The target was the amino acid-binding ACT domain protein from Oscillospiraceae: MTIKQLSIFVENKPGRMSDVTHTLKDGNINIRAITTADSSDFGILRLIVDDTDKAIECLKKADYLVKMTNVIAVTAEDKPGGMAAIMKTLYKANISVEYMYSAFLNPSDVTACLILRVDSNENAIEALTDAGFKLLSADDLAKF

The starting antibody Fv had a heavy chain (HC) and a light chain (LC), each numbered sequentially: VH: QITLKESGPTLVKPTQTLTLTCTFSGFNARTFYYRMSWIRQPPGKALEWLASIDDDNDKYYNPSLKSRLTVTKDTSKNQVVLTMTNMDPVDTATYYCARLIPLIGMYWGQGTLVTVSS VL: DIQMTQSPSSLSTSVGDRVTITCRASQDISSVLAWYQQKPGKAPKLLIYDASKLESGVASRFSGSGSGTDFTFTISSLQPEDVATYFCQQLLIETQTFGQGTKLEIK

Modelled complex:
């Protein structure tokens, strides 16, 4: 089970990433997880949103370059060692984590949600499921 | 500084499979977005895009050649590999590896001439 | 897929002349277009990106304009070292397409 991540490429100029969030706001799109990556030439805004198809439509209409990537959302107890157990499971299965970031959480939950980009989604899903971790769907993340 | 270098055979016989490797450096391939493209140019002719692969392992192929092409990557070696099956003399060209910078364009390796003849 | 149609296919003109090359996209690509110079036996070199922005280290006699479907590349005063083939490229969608090229020569 994977979820859809949007990657939006922006110039490394003031205000460009803010413009993306305004476009999503105008389209009534909620952001569930966000991270940035950049180089000297351009920036990347990585997003999990509540309505991926609507977000893509809004962003393309505003002439943004958008890429969709399948990523994994996994939960662990929000305590010391919870995320380390996920990383150890992936390491033992010889799965490389290319990047990761947190999803927005309900403060009353005792769980943490981690968004993972890995070299093999199928192998990672198998390893994480076999280790007893819960994977989240797009519907699960829309409830936050 | 980012560098790109194409390597592989310079002479291939008809029907053989061509394997080309692009080795790149000068950025952190683990955390950095990249898209590597293979483009060829027959002598005196236009550029023809073949395939691309990005850091997310998404792959894109020229539809007219897709049945003959496979692109893969090895992140631990900073390599992207192109395989092209059933080579023919019309496939004689200079083969380029290029890094696509979104919103900007491509930065090219020096290219390698591949001749297909018996 | 987006087709790029470049005109003219070849051009012969004199040092000091103004050179104009056009590129037309089969659909709206906004300003997401690059221009390349390729000298004989060399890899293409990026000159202009985002339709009109000059790459670092590129001479100011090179310029580009346009948006949507119609784009123009200009050399304001042709120099002997500008003998090359020039290509446009669309960068809006993931399938990469290039114009067929314009071979520029000096009379």
């Amino acid at each position: 089970m994977t979820i859809k991540q949007l990657s939006i490429f922006v110039e490394n100029k003031p205000g460009r990433m803010s413009d993306v969030t305004h476009t999503l706001k105008d389209g009534n799109i909620n952001i569930r997880a966000i991270t940035t990556a950049d180089s000297s030439d351009f920036g990347i805004l990585r997003l999990i949103v509540d309505d991926t198809d609507k977000a893509i439509e809004c962003l393309k209409k505003a002439d943004y370059l958008v890429k969709m990537t399948n990523v994994i959302a996994v939960t662990a107890e929000d305590k010391p060692g919870g995320m380390a157990a996920i990383m150890k499971t992936l390491y033992k299965a010889n799965i490389s984590v290319e990047y990761m970031y947190s999803a927005f959480l309900n403060p009353s939950d005792v769980t943490a949600c981690l968004i993972l980009r890995v070299d093999s989604n199928e192998n990672a899903i198998e390893a994480l499921t076999d280790a007893g971790f819960k994977l989240l769907s797009a519907d699960d993340l829309a409830k936050f | 500084q980012i560098t790109l270098k194409e390597s592989g055979p310079t002479l291939v016989k008809p029907t053989q499979t061509l394997t080309l490797t692009c080795t790149f450096s000068g950025f952190n391939a683990r955390t950095f977005y990249y898209r590597m493209s293979w483009i060829r140019q027959p002598p005196g002719k236009a550029l023809e895009w073949l395939a691309s692969i990005d850091d997310d392992n998404d792959k894109y192929y020229n539809p007219s050649l897709k049945s003959r092409l496979t692109v893969t990557k090895d992140t631990s070696k900073n390599q992207v590999v192109l395989t092209m099956t059933n080579m023919d003399p019309v496939d004689t060209a200079t083969y380029y590896c290029a890094r696509l910078i979104p919103l900007i364009g491509m930065y090219w390796g020096q290219g390698t001439l591949v001749t297909v003849s018996s | 897929d987006i087709q790029m149609t470049q005109s003219p296919s070849s051009l012969s003109t004199s040092v000091g002349d103004r050179v104009t090359i056009t590129c037309r996209a089969s659909q709206d690509i906004s300003s997401v277009l690059a221009w390349y110079q390729q000298k004989p036996g060399k890899a293409p070199k990026l000159l202009i990106y985002d339709a009109s922005k000059l790459e670092s280290g590129v001479a100011s006699r090179f310029s580009g304009s346009g948006s949507g479907t119609d784009f123009t590349f200009t050399i304001s005063s042709l120099q002997p070292e500008d003998v090359a083939t020039y290509f446009c490229q669309q960068l809006l969608i993931e399938t990469q397409t290039f114009g067929q090229g314009t071979k520029l020569e000096i009379k």

Every structure and every effect of a replacement was computed, and none was measured.

The first candidate, with aspartate in place of HC Phe32 and valine in place of HC Pro102, was predicted to bind far more weakly than the start. The phenylalanine had rested against target Ser39, and the proline against target Phe9 and Phe42. The new complex could not be modelled reliably, and neither replacement could be blamed alone.

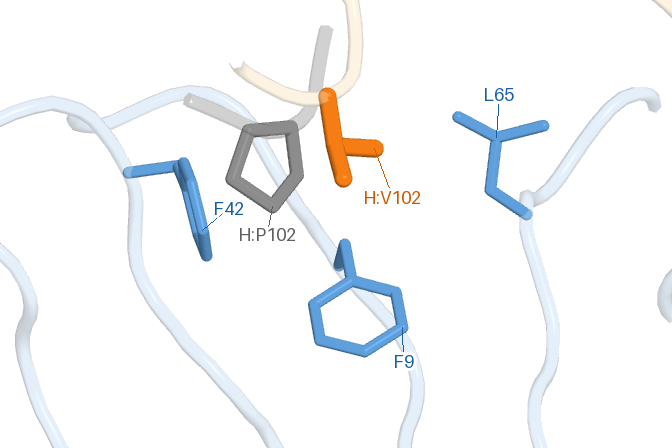
Valine in place of HC Pro102, with the old side chain gray, the new one orange, and target Phe9, Phe42 and Leu65 blue. Dashes in these pictures mark polar contacts in a single prediction; the text counts only contacts that most of the models share.

Lysine in place of LC Ser30, with isoleucine in place of LC Glu94, scored below the start. The serine had only grazed target Asp63, and the glutamate had no lasting contact. With the new pose uncertain, the contacts offered little explanation.

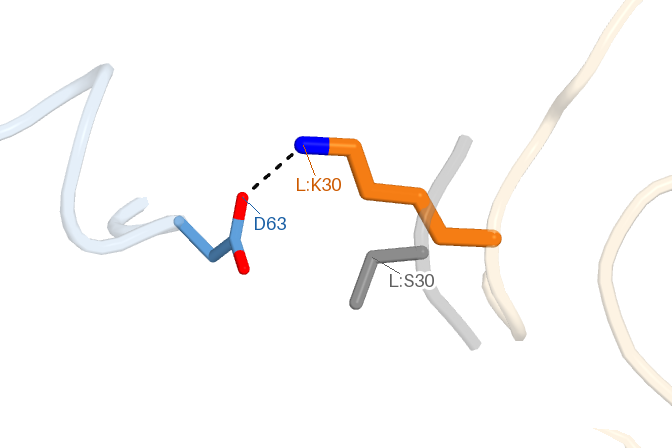
Lysine in place of LC Ser30, near target Asp63.

Proline in place of HC Asp55 gave a poorer predicted binder than the start. This CDR-H2 aspartate had no regular partner on the target, and the candidate could not be placed with confidence. Proline restricts the backbone, so it may have disturbed the loop.

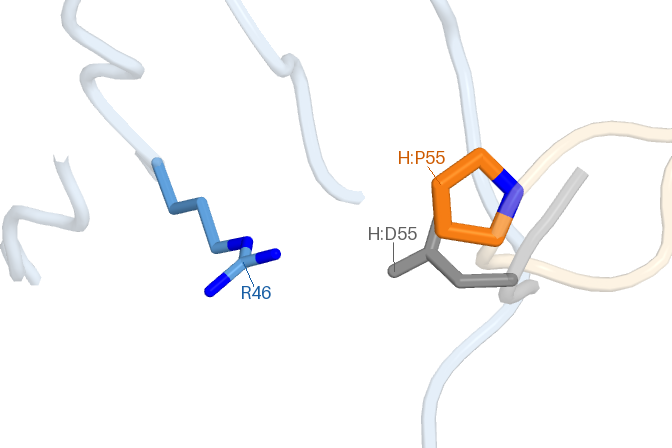
Proline in place of HC Asp55, laid onto the earlier pose, with target Arg46.

With phenylalanine in place of LC Val32, the modelled interface improved, and this candidate became the running best. The small CDR-L1 valine had made no consistent contact, whereas the ring lay against target Asp63, Tyr64 and Leu65. The larger side chain probably covered surface that valine could not reach.

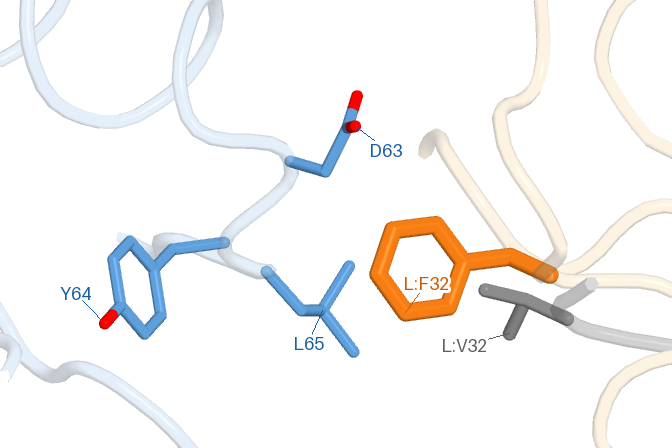
Phenylalanine in place of LC Val32, with target Asp63, Tyr64 and Leu65.

Alanine in place of HC Pro102 scored far below the running best and left no dependable pose. Proline rings often pack well against aromatic faces such as those of target Phe9 and Phe42. Alanine probably gave up both that fit and some of the stiffness of CDR-H3.

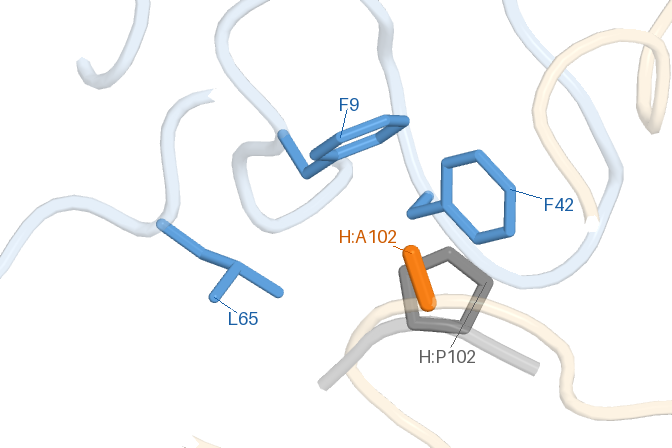
Alanine in place of HC Pro102, with target Phe9, Phe42 and Leu65.

With tryptophan in place of HC Asp56, predicted affinity was lower. The aspartate had formed salt bridges with target Lys67 and Arg117. Tryptophan kept a backbone hydrogen bond to target Arg117 and leaned on Ser7, Lys67 and Tyr99, while LC Phe32 lost target Asp63 and Tyr64. Bulk seemed a poor substitute for charge at this basic patch.

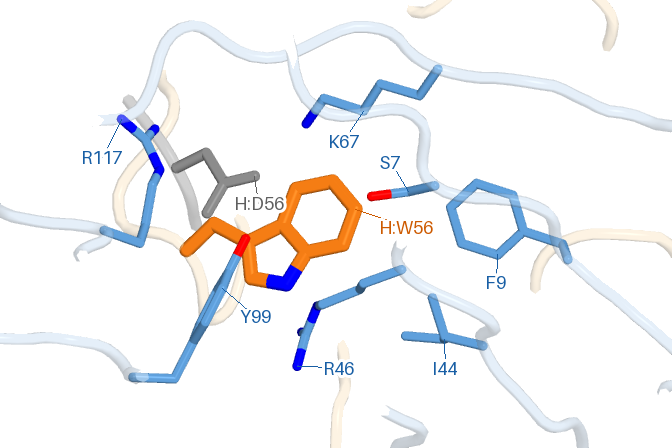
Tryptophan in place of HC Asp56, among target residues including Ser7, Lys67, Tyr99 and Arg117.

The candidate with glutamate in place of HC Phe32 and lysine in place of HC Ile104 was predicted to bind more tightly, and both replacements were carried forward. Where phenylalanine had packed against target Ser39, glutamate only brushed Asp38, Ser39 and Ser40, and lysine lost the isoleucine's faint contact with target Asp41. Elsewhere, framework HC Lys73 gained a salt bridge with target Glu98. The benefit may have been indirect, and neither replacement could be credited alone.

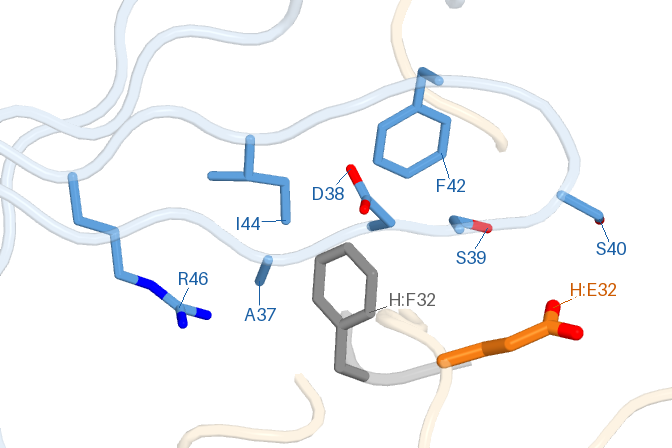
Glutamate in place of HC Phe32, among target residues including Asp38, Ser39 and Ser40.

Tryptophan in place of HC Asp58 made the modelled interface deteriorate sharply. The aspartate had paired with the charges of target Lys67 and Arg117 and hydrogen-bonded to Thr69. Tryptophan offered only a hydrogen bond to the backbone of target Met68, and HC Asp56 lost its hold on target Tyr99. Here too, a small acidic side chain appeared to suit the site.

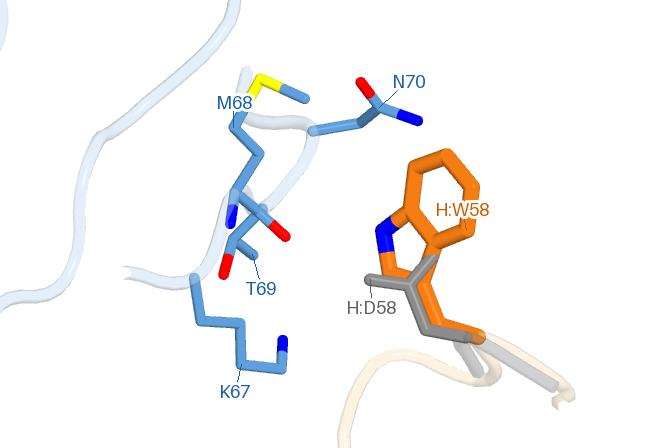
Tryptophan in place of HC Asp58, with the old binder laid onto the new pose beside target Lys67, Met68 and Thr69.

Histidine in place of HC Glu32, together with valine in place of HC Pro102, gave a far poorer predicted binder. Histidine stayed marginal, as glutamate had been. Valine still met target Phe9 and Phe42 and added Leu65, although LC Phe32 lost target Tyr64. These contacts hardly explained so large a drop, which hinted that proline's backbone shape mattered.

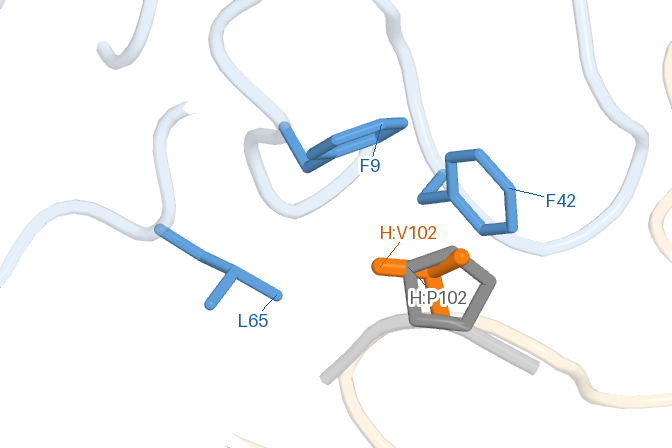
Valine in place of HC Pro102, beside target Phe9, Phe42 and Leu65.

Tyrosine in place of LC Phe32 lowered predicted affinity. It stayed against target Leu65 and hydrogen-bonded to the backbone of Asp63, but lost the phenylalanine's packing with Asp63 and Tyr64. LC Ser30 also lost its hydrogen bond to target Asp63. Accommodating the hydroxyl apparently cost more than it returned.

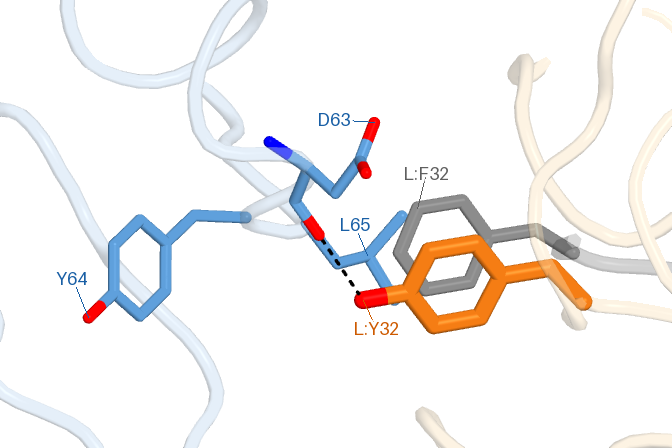
Tyrosine in place of LC Phe32, with target Asp63, Tyr64 and Leu65.

Valine in place of HC Arg35, with lysine in place of HC Tyr60, scored far below the running best. Both original residues had lightly touched target Lys67, and neither successor kept a contact. HC Asp56 lost its salt bridge to that lysine, and HC Asp58 its hydrogen bond to target Thr69. One or both originals may have helped position the acidic loop.

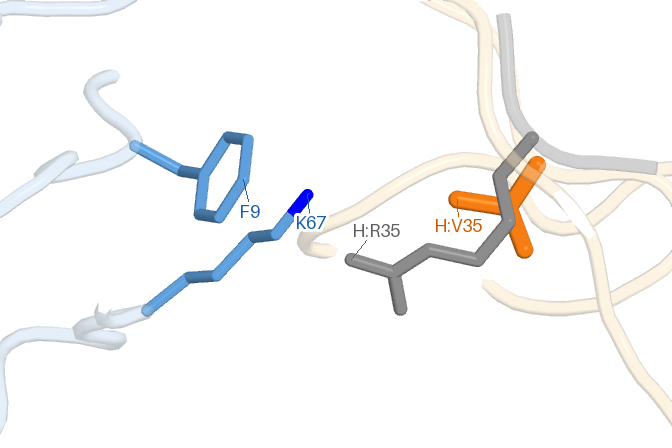
Valine in place of HC Arg35, with target Phe9 and Lys67.

With glycine in place of HC Leu103, the candidate was predicted to bind more weakly. Leucine had nestled among target Phe9, Val10, Glu11 and Leu65, whereas glycine scarcely reached Leu65. Removing the side chain probably left this largely hydrophobic site unfilled.

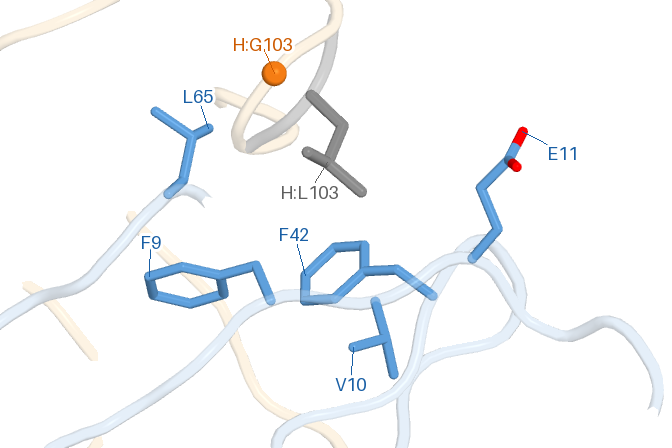
Glycine in place of HC Leu103, with target Phe9, Val10, Glu11, Phe42 and Leu65.

Tyrosine in place of HC Ile101 left predicted affinity about the same and was not kept. Isoleucine had lain against target Asp41 and Phe42, and tyrosine retained only Asp41, suggesting some latitude at this CDR-H3 position.

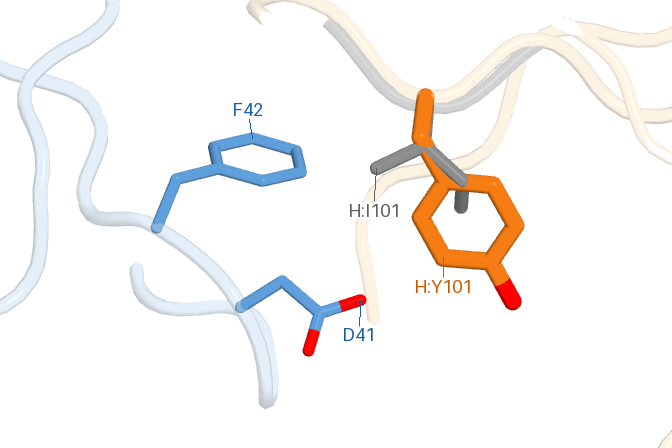
Tyrosine in place of HC Ile101, with target Asp41 and Phe42.

With serine in place of HC Glu32 and aspartate in place of HC Asn57, the modelled interface deteriorated. Serine lost the glutamate's light contacts. Asparagine had hydrogen-bonded to the backbone of target Asp119, whereas aspartate merely skimmed target Arg117, and HC Asp56 lost target Tyr99. Losing the amide may have mattered, though its effect was not isolated.

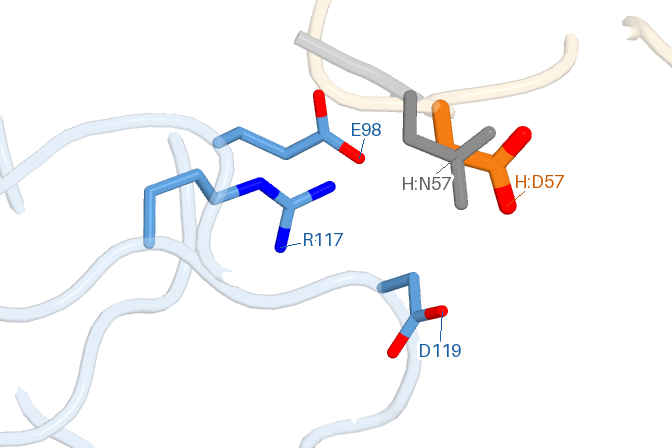
Aspartate in place of HC Asn57, with target Glu98, Arg117 and Asp119.

Threonine in place of HC Glu32, with leucine in place of HC Tyr60, made a poorer predicted binder. The glutamate's faint contacts around target Ser39 disappeared, as did the tyrosine's with target Lys67. HC Asp55 gained a salt bridge to target Arg117, but HC Asp56 lost hydrogen bonds to target Tyr99 and Arg117, suggesting an unfavorable shift of CDR-H2.

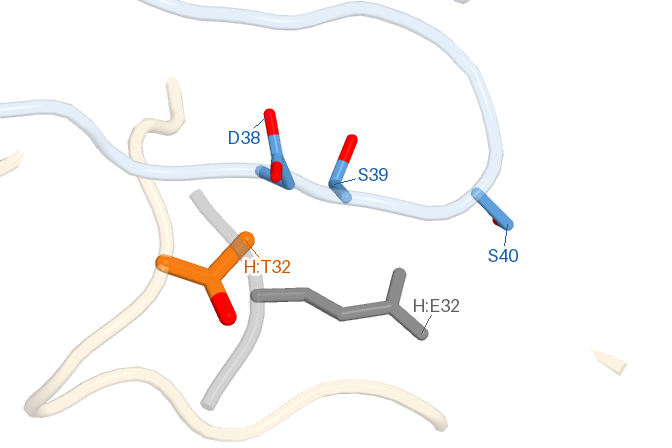
Threonine in place of HC Glu32, with target Asp38, Ser39 and Ser40.

Leucine in place of HC Tyr33, with serine in place of HC Asp55, scored above the running best, and both were kept. Tyrosine had packed against target Phe9, Phe42 and Ile44, yet leucine made no steady contact, and serine, like the aspartate, only grazed target Glu98. However, HC Tyr34 gained hydrogen bonds to target Ser39 and Asp41, and HC Arg30 to the backbone of target Val97. The pair may have let CDR-H1 settle differently.

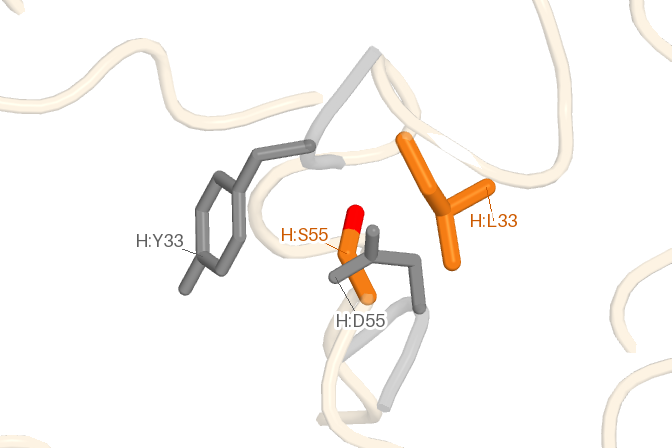
Leucine in place of HC Tyr33 and serine in place of HC Asp55, with the old binder laid onto the new pose.

That candidate was the best overall, with a confidently modelled interface and far higher predicted affinity than the start. It carried LC Phe32 and HC Glu32, Leu33, Ser55 and Lys104: VH: QITLKESGPTLVKPTQTLTLTCTFSGFNARTELYRMSWIRQPPGKALEWLASIDSDNDKYYNPSLKSRLTVTKDTSKNQVVLTMTNMDPVDTATYYCARLIPLKGMYWGQGTLVTVSS VL: DIQMTQSPSSLSTSVGDRVTITCRASQDISSFLAWYQQKPGKAPKLLIYDASKLESGVASRFSGSGSGTDFTFTISSLQPEDVATYFCQQLLIETQTFGQGTKLEIK

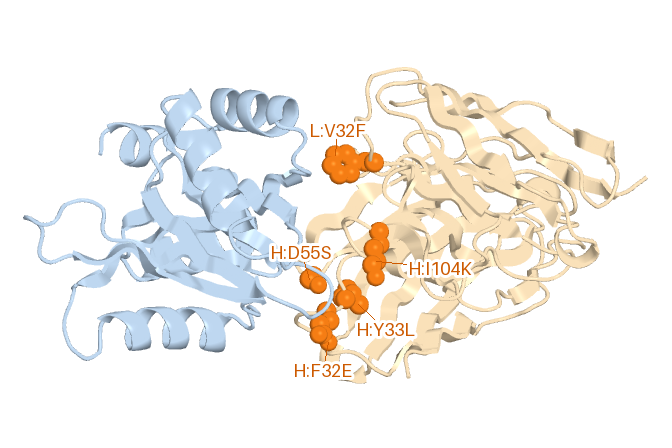
The final complex, with the target pale blue, the binder pale orange, and side chains that differ from the start as orange spheres.

The predictions favored small acidic side chains at HC 54, 56 and 58, facing the target's basic patch of Arg46, Lys67 and Arg117. Against target Phe9, Phe42 and Leu65, they favored proline at HC 102 and leucine at HC 103, while HC 101 accepted isoleucine or tyrosine. At LC 32, along target Asp63 to Leu65, phenylalanine was preferred to valine or tyrosine. Polar contacts from HC Arg30, Tyr34, Asn57, Tyr60 and Lys73 and from LC Ser30 and Lys53 completed the modelled interface. HC Glu32 with Lys104, and HC Leu33 with Ser55, were supported only as pairs.

The predictions argued against trading HC Asp56 or Asp58 for a bulky aromatic, putting proline at HC 55, replacing HC Pro102, stripping the side chain from HC Leu103, or changing HC Arg35 and Tyr60 together.